Student: The target is a BTB domain-containing protein from Nemorhina: MHQQFILSRSCELTQASFDALNEMRKQNVLCDVTLLVNNMEIPGHKAVLASYSPYFCAMFTESQQDRIILQGVDPHALKLLIEYLYTSTLEINKENVVDLLTAANLLQLTDVRDACCDYLRTQ

The starting antibody Fv, with HC and LC each numbered sequentially: VH: QVQLQESGPGLVQPSQSLSITCTVSGFSLKEYNIHWVRQSPGKGLEWLGVIDFLGNTLYNAAFISRLSISKDNSKSQVFFKMNSLQTNDTAIYFCVRFPSRGDDSDYWGQGTLVTVSA VL: DVLMTQTPLSLPVSLGDQASISCRSSQTGKIVIDEPEVEWYLQKPGQSPKLLIYKNSNRASGVPDRFSGSGSGTDFTLKISRVEAADLGVYYCFQRIVPAYTFGGGTKLEIK

Modelled complex:
């Protein structure tokens, strides 16, 4: 029998790291990408976006694109989705569900798409 | 030495499925994205999809309803499956590692010819 | 969606000539890249395509300096200052704009 000395972080400590990254995002600290929707600029961290979105993962690992213009999505829905990537929390309601579904399809966020579809089916 | 090699069926009948295996060596599938590209006389080179180093996939919109890409990192293999083939799907199919940040090199398999004929 | 219009489709030359190939890109989809980049590939007969130019103008490793890429925005050009027999084949421009990774239609460089 052999013993290994392994330190593992709890889920709460991991969430604290993402809370810090979310605060950096809000303050535009260490951000390396800007999403542009109409007149709104949404800064972010490529590593966070790529870790959750296959769309951003493909974009940021194969090209150096720092300014991305998104058309045909609601700016507020996009902000909610970006914050969701940092916080793991998203409210879906009848006012935002269609806009969220459109944006989630664009970013290929399957969990959000499925949740929006479930909301629409049951409401 | 970075290498990619496709292995496919050669001949497929209409309405059937195509399965191709891309075997890679000289690098880890945990570090690089693998793309699929086909070449046909009528359309030249056509991008089909990608599986990223995390195992996520993106597909060309024209193929999304019938294309599936997966991989087994431990076997260094990427799997391409396309359903409902028709004669205009006759092409040479390639797996490709495109240039990434910090690397100016591309690597293509030799290509595998797939003929769709009744 | 990205449209890549590559001209000419066929480019007959004599050895030693200068060759010029044009690629025009149009971004019509919901995602528009502010500063798009183009790659150029050469496919010699019986071979797989091979990268020549990345990020509009950077030569890939081992590519002779007689190949040059230029352009930005929507218009991109590949030039070969003195064509050699080894340069014959089909040239493709390529733009990696997720999810519309798009090749141009190709330009066959061939002897007159």
């Amino acid at each position: 029998m052999h013993q290994q000395f392994i330190l593992s972080r709890s889920c709460e400590l991991t969430q604290a790291s993402f809370d810090a990254l979310n605060e950096m995002r809000k303050q535009n600290v260490l951000c390396d990408v800007t999403l542009l929707v109409n007149n709104m600029e949404i800064p972010g961290h490529k590593a966070v976006l790529a870790s959750y979105s296959p769309y951003f993962c493909a974009m940021f690992t194969e090209s150096q694109q720092d300014r991305i213009i998104l058309q045909g999505v609601d700016p507020h829905a996009l902000k909610l989705l970006i914050e969701y990537l940092y916080t793991s929390t998203l409210e879906i309601n009848k006012e935002n569900v269609v806009d969220l579904l459109t944006a989630a399809n664009l970013l290929q966020l399957t969990d959000v798409r499925d949740a929006c579809c479930d909301y629409l089916r049951t409401q | 030495q970075v290498q990619l090699q496709e292995s496919g069926p050669g001949l497929v009948q209409p309405s059937q499925s195509l399965s191709i295996t891309c075997t890679v060596s000289g690098f880890s599938l945990k570090e690089y994205n693998i793309h699929w590209v086909r070449q046909s006389p009528g359309k030249g080179l056509e991008w089909l999809g990608v599986i990223d180093f995390l195992g996520n996939t993106l597909y060309n919109a024209a193929f999304i309803s019938r294309l599936s890409i997966s991989k087994d990192n431990s076997k260094s293999q990427v799997f391409f499956k396309m359903n409902s083939l028709q004669t205009n799907d006759t092409a040479i199919y390639f797996c490709v590692r495109f240039p990434s940040r910090g690397d100016d090199s591309d690597y293509w398999g030799q290509g595998t010819l797939v003929t769709v004929s009744a | 969606d990205v449209l890549m219009t590559q001209t000419p489709l066929s480019l007959p030359v004599s050895l030693g000539d200068q060759a010029s190939i044009s690629c025009r890109s149009s971004q019509t989809g919901k995602i528009v890249i502010d500063e798009p980049e183009v790659e150029w590939y050469l496919q010699k007969p019986g071979q797989s395509p091979k990268l020549l130019i990345y990020k509009n103008s950077n030569r890939a490793s081992g590519v002779p300096d007689r190949f040059s890429g230029s352009g930005s925005g929507t218009d991109f050009t590949l030039k070969i200052s003195r064509v050699e027999a080894a340069d014959l084949g089909v040239y493709y421009c390529f733009q990696r704009i997720v999810p519309a990774y798009t090749f141009g239609g190709g330009t066959k460089l061939e002897i007159k």

Tutor: Every structure and binding effect here is computed rather than measured.

Student: What happens with LC isoleucine 33 to valine and LC valine 98 to proline?

Tutor: The pair is predicted to improve binding and becomes the parent. LC Pro98 keeps valine's packing on target Tyr55, Ala58 and Met59 and adds a backbone hydrogen bond to Tyr55, which LC Pro99 now touches too. LC Val33 trades target Ile68 for Met59. Proline may steady the loop, though either substitution could be responsible.

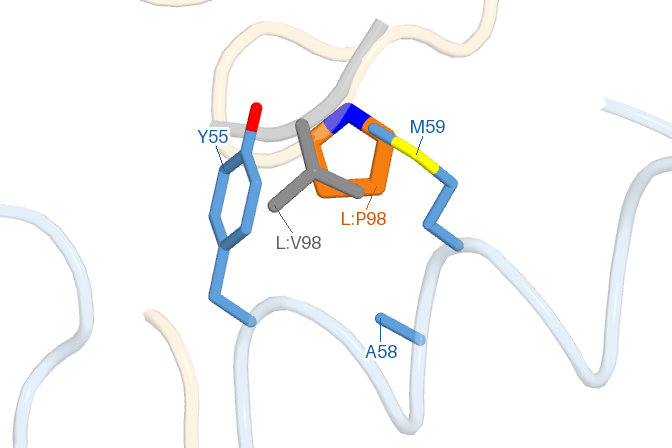
LC valine 98 to proline by target Tyr55, Ala58 and Met59, with old side chains gray, new ones orange and the target blue. In every panel, a dashed line is a polar contact in that particular model; some don't hold up in repeat predictions, and the text doesn't count them.

Student: And LC glycine 29 to asparagine with LC proline 98 to tyrosine?

Tutor: Predicted affinity falls, so the parent stays. LC Tyr98 reaches target Leu106 and Gln108 but gives up Ala58, Met59 and the hydrogen bond to Tyr55. The large ring seems to sit differently on this hydrophobic patch. LC position 29 only grazes target Gln71 either way.

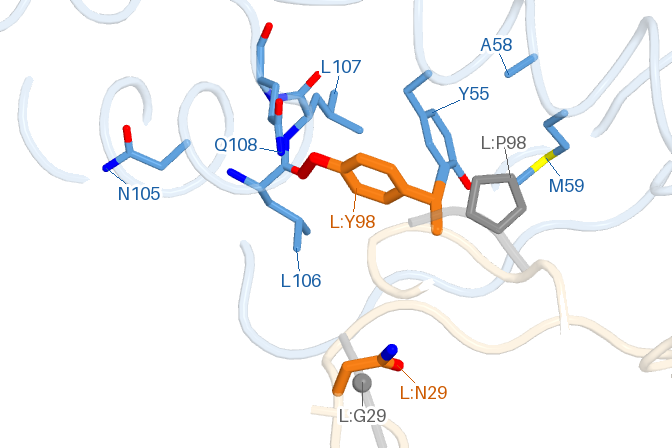
LC proline 98 to tyrosine and glycine 29 to asparagine, with target Tyr55, Met59, Leu106 and Gln108.

Student: What about HC phenylalanine 53 to valine and LC tyrosine 101 to leucine?

Tutor: They are predicted to impair binding and are dropped. HC Val53 loses phenylalanine's packing on target Cys57, perhaps because it is too short. LC Leu101 loses tyrosine's faint contact with target Ala58 and Glu62.

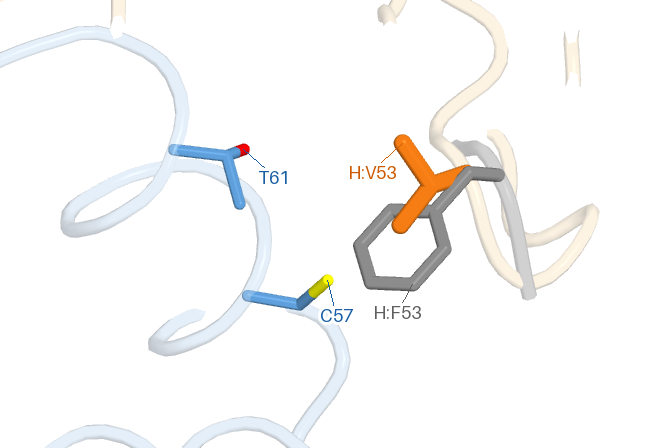
HC phenylalanine 53 to valine near target Cys57 and Thr61.

Student: HC leucine 54 to alanine, plus LC proline 98 to asparagine?

Tutor: Predicted affinity falls sharply, and the parent stands. No reliable bound arrangement emerges, so contacts cannot explain the result. HC Leu54 was only at the fringe, whereas LC Pro98 lay on the hydrophobic patch, making it the likelier suspect.

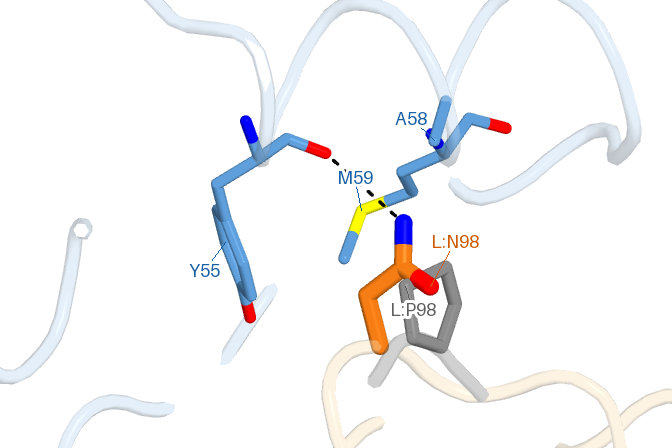
LC proline 98 to asparagine by target Tyr55, Ala58 and Met59.

Student: How do LC proline 98 to alanine and LC proline 99 to phenylalanine fare?

Tutor: Predicted affinity falls, and neither is kept. LC Ala98 loses target Ala58 and the hydrogen bond to Tyr55. LC Phe99 adds target Leu107, but LC Asp34 loses its backbone bond to target Arg67. Replacing both prolines may loosen the fit.

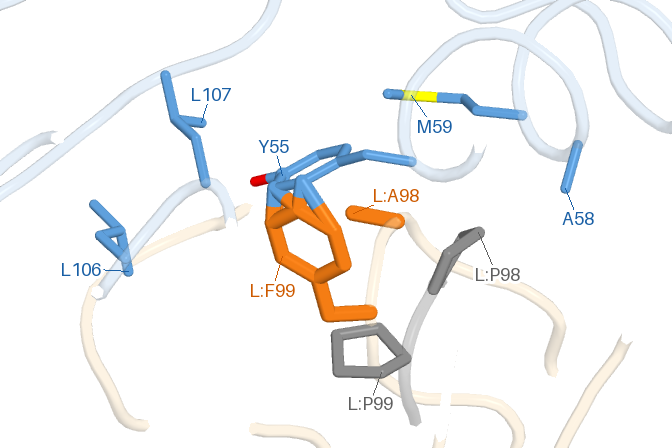
LC proline 98 to alanine and proline 99 to phenylalanine, with target Tyr55, Ala58, Met59 and Leu107.

Student: Suppose we take LC glycine 29 to asparagine with LC isoleucine 31 to phenylalanine?

Tutor: Predicted affinity holds about level, so the parent remains. LC Phe31 keeps isoleucine's contacts with target Tyr55, Leu70 and Leu106 and adds Leu107, while LC Asn29 stays peripheral. This greasy site apparently accepts a ring without clearly rewarding it.

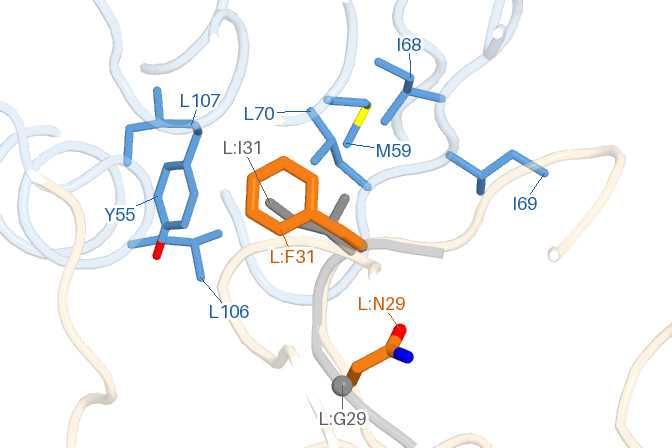
LC isoleucine 31 to phenylalanine and glycine 29 to asparagine, with target Tyr55, Leu70, Leu106 and Leu107.

Student: And HC serine 100 to glycine with LC proline 98 to glycine?

Tutor: These are predicted to impair binding and are set aside. LC Gly98 retains the backbone bond to target Tyr55 but has no side chain to pack there, and may make the loop floppier. HC position 100 just brushes target Thr61 and Glu62, before and after.

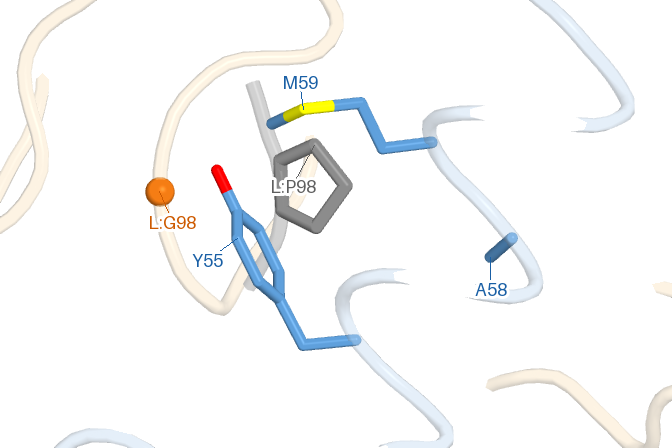
LC proline 98 to glycine by target Tyr55, Ala58 and Met59.

Student: What comes of LC valine 32 to arginine and LC aspartate 34 to glutamate?

Tutor: Predicted affinity rises, giving a new parent. LC Arg32 keeps the backbone bond to target Ile69, while its side chain shifts from Ile69 to hydrogen-bond with Gln71. LC Glu34 loses aspartate's backbone bond to target Arg67 but keeps the salt bridge and adds packing on Leu36 and Ile69. Longer side chains may suit these target strands.

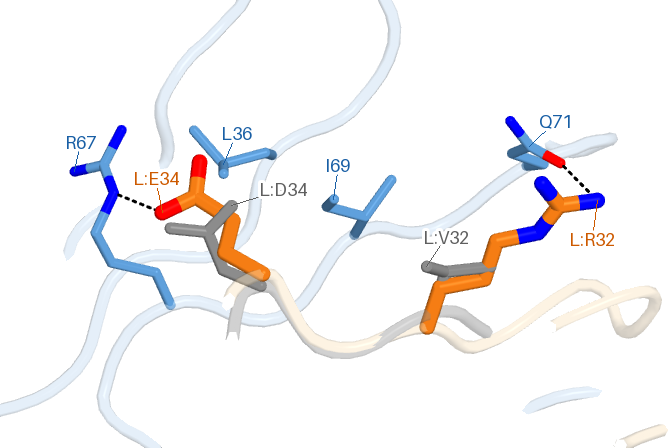
LC aspartate 34 to glutamate and valine 32 to arginine, with target Leu36, Arg67, Ile69 and Gln71.

Student: Then HC leucine 58 to methionine with LC arginine 32 to tyrosine?

Tutor: That combination is predicted to impair binding, so we keep the parent. LC Tyr32 packs against target Ile69 and Gln71 but lacks arginine's hydrogen bond to Gln71. HC Met58 exchanges target Pro54 for Gln108. Either loss could matter.

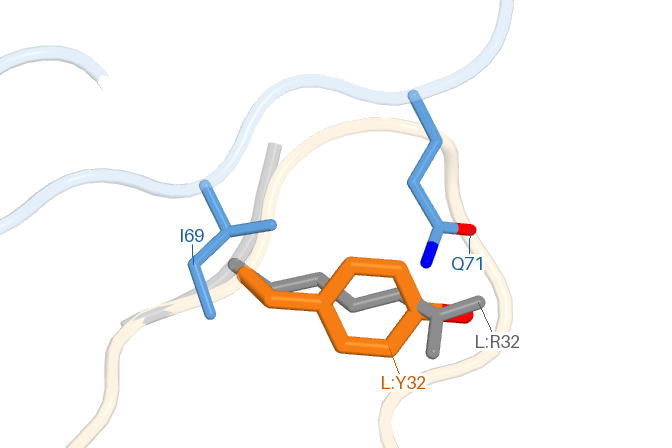
LC arginine 32 to tyrosine beside target Ile69 and Gln71.

Student: HC leucine 58 to lysine, together with LC proline 99 to valine?

Tutor: Predicted affinity falls steeply, and both are discarded. HC Lys58 loses leucine's hold on target Pro54 and Tyr55, plausibly because a charge suits those rings poorly. LC Val99 adds target Ala58 and Met59, yet could also alter the loop's shape.

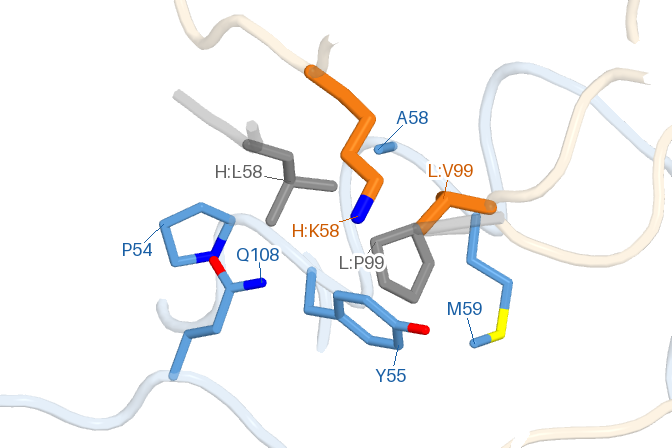
LC proline 99 to valine and HC leucine 58 to lysine, with target Pro54, Tyr55, Ala58 and Met59.

Student: What about HC aspartate 52 to threonine and LC lysine 55 to leucine?

Tutor: They are predicted to improve binding and pass into the parent. Their own contacts hardly explain it: HC position 52 still rests on target Cys57, and LC position 55 still skims target Gln64. Shedding charges at the interface may help. Elsewhere, HC Asn33 and His35 regain packing on target Glu62.

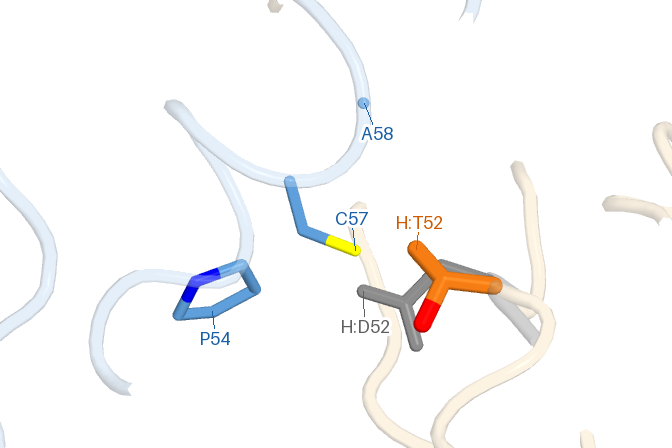
HC aspartate 52 to threonine by target Pro54, Cys57 and Ala58.

Student: And HC leucine 54 to histidine with LC glutamate 37 to aspartate?

Tutor: Predicted affinity falls, leaving the parent in place. HC His54 loses leucine's packing on target Cys57. LC Asp37 hydrogen-bonds to target Gln65 but gives up glutamate's packing on Ser63 and Gln65 and its bond to the Gln64 backbone, probably for lack of reach.

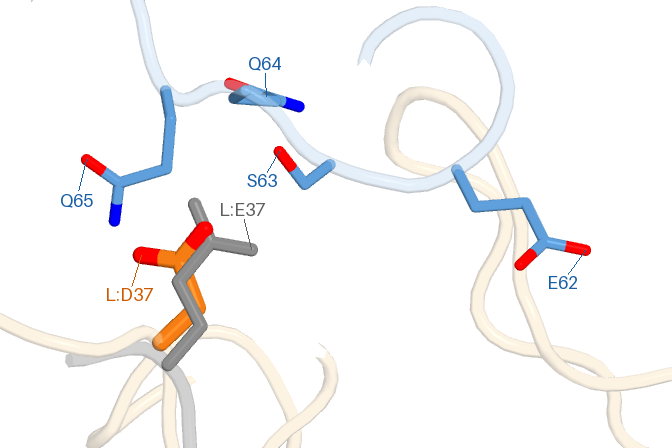
LC glutamate 37 to aspartate beside target Ser63, Gln64 and Gln65.

Student: How about HC phenylalanine 53 to leucine and HC leucine 58 to threonine?

Tutor: Predicted affinity rises, and this becomes the parent. HC Leu53 lets go of target Cys57 but holds Thr61, where valine had no lasting contact. HC Thr58 leaves target Pro54, keeps Tyr55 and hydrogen-bonds to Gln108, as does the backbone of HC Thr57. Threonine's methyl and hydroxyl seem suited to this partly polar spot, though the credit cannot be divided.

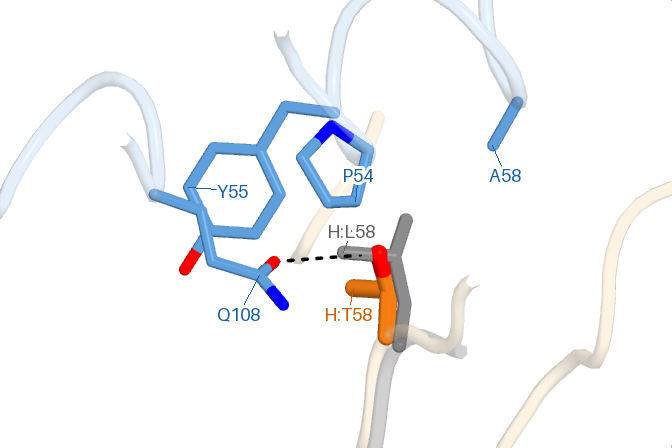
HC leucine 58 to threonine with target Pro54, Tyr55 and Gln108.

Student: What do LC proline 98 to glutamate and LC tyrosine 101 to proline do?

Tutor: Predicted affinity is about unchanged, and the parent stays. Neither new residue contacts the target consistently, so the packing on target Tyr55, Ala58 and Met59 from this position disappears. New contacts, such as LC Ile97 on target Ser63, might compensate, but the result is largely unexplained. LC Pro98 is evidently not indispensable.

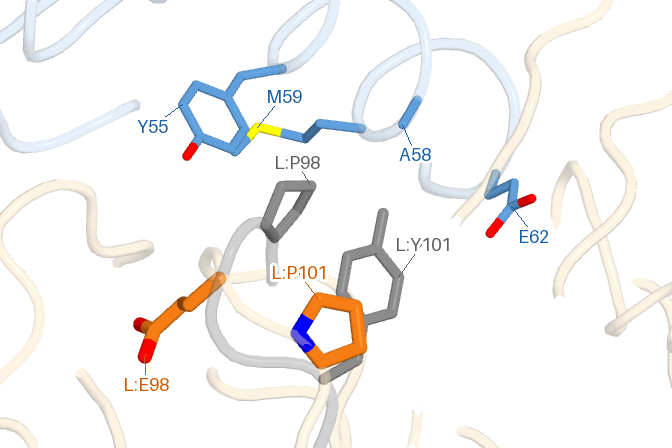
LC proline 98 to glutamate and tyrosine 101 to proline, with target Tyr55, Ala58, Met59 and Glu62.

Student: HC asparagine 33 to aspartate, with LC glutamate 34 to aspartate?

Tutor: The pair is predicted to impair binding severely and is dropped. HC Asn33 hydrogen-bonded to target Thr61 and Glu62; aspartate keeps only the Thr61 bond and sets a negative charge beside Glu62, probably repelling it. LC Asp34 retains the salt bridge to target Arg67 but loses packing on Arg67 and Ile69.

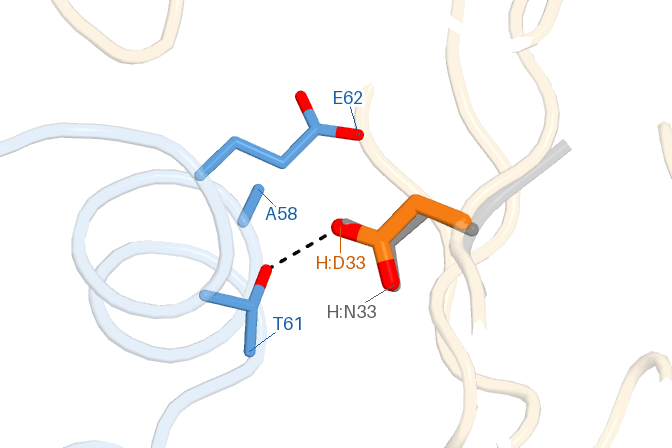
HC asparagine 33 to aspartate by target Thr61 and Glu62.

Student: And HC asparagine 33 to arginine, again with LC glutamate 34 to aspartate?

Tutor: Here too predicted affinity falls sharply, so the parent stands. There is no dependable complex to inspect. Arginine's charge complements target Glu62, but its bulk may not fit. Both rounds share LC Asp34, although earlier parents tolerated it, which points toward HC position 33 needing something small and neutral.

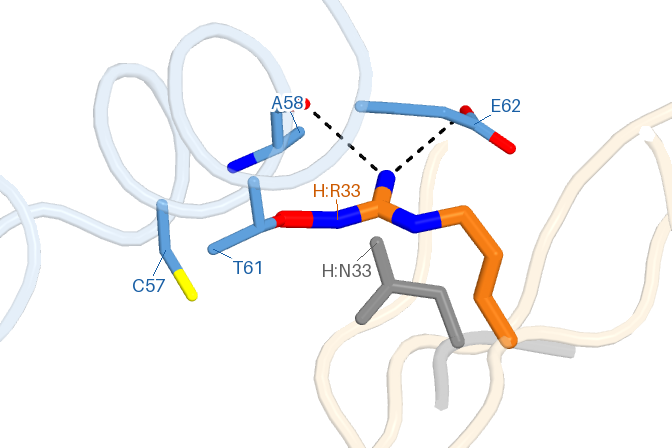
HC asparagine 33 to arginine near target Cys57, Thr61 and Glu62.

Student: What about HC glycine 102 to threonine and LC tyrosine 101 to arginine?

Tutor: Predicted affinity stays much the same, and neither is kept. HC Gly102 only grazed target Gln64, and LC Tyr101 only grazed target Ala58 and Glu62. Their replacements make no stable contact, so little seems at stake.

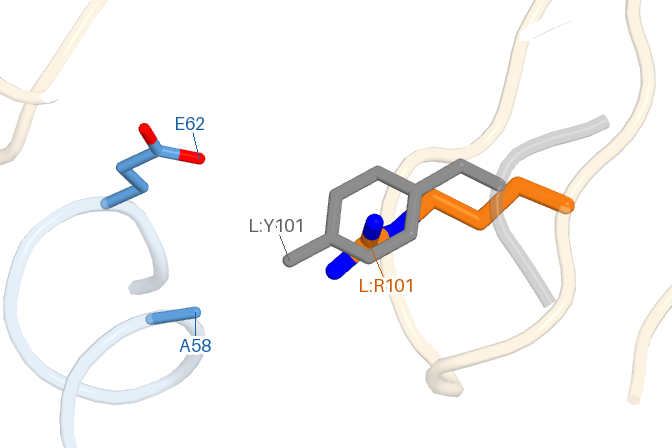
LC tyrosine 101 to arginine near target Ala58 and Glu62.

Student: Which design comes out best overall?

Tutor: The parent carrying HC Thr52, Leu53 and Thr58 with LC Arg32, Val33, Glu34, Leu55 and Pro98. It is predicted to bind far better than the start, with a confidently modelled interface: VH: QVQLQESGPGLVQPSQSLSITCTVSGFSLKEYNIHWVRQSPGKGLEWLGVITLLGNTTYNAAFISRLSISKDNSKSQVFFKMNSLQTNDTAIYFCVRFPSRGDDSDYWGQGTLVTVSA VL: DVLMTQTPLSLPVSLGDQASISCRSSQTGKIRVEEPEVEWYLQKPGQSPKLLIYLNSNRASGVPDRFSGSGSGTDFTLKISRVEAADLGVYYCFQRIPPAYTFGGGTKLEIK

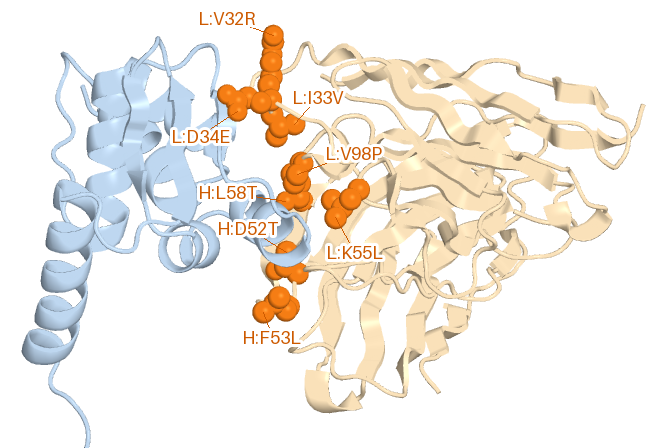
The final complex, target pale blue and binder pale orange, with side chains that differ from the start as orange spheres.

Student: So what does this target want from a binder?

Tutor: The predictions favor hydrophobic cover around target Tyr55, from isoleucine or phenylalanine at LC 31 and prolines at LC 98 and 99. Along target Arg67 to Gln71, they favor backbone pairing by LC Lys30 and Arg32, plus a long acidic side chain at LC 34. LC Glu37 supplies the reach to target Ser63 through Gln65.

At target Glu62, they favor neutral hydrogen bonders, HC Asn33 and His35, with LC Arg96 providing the salt bridge. Near target Cys57 and Thr61, uncharged HC Thr52, Leu53 and Leu54 fit, while HC Thr58 links target Tyr55 and Gln108.

They argue against charge at HC 33 or 58, shortening LC Glu37, and most replacements of LC Pro98. Since substitutions came in pairs, each single-position preference remains an inference.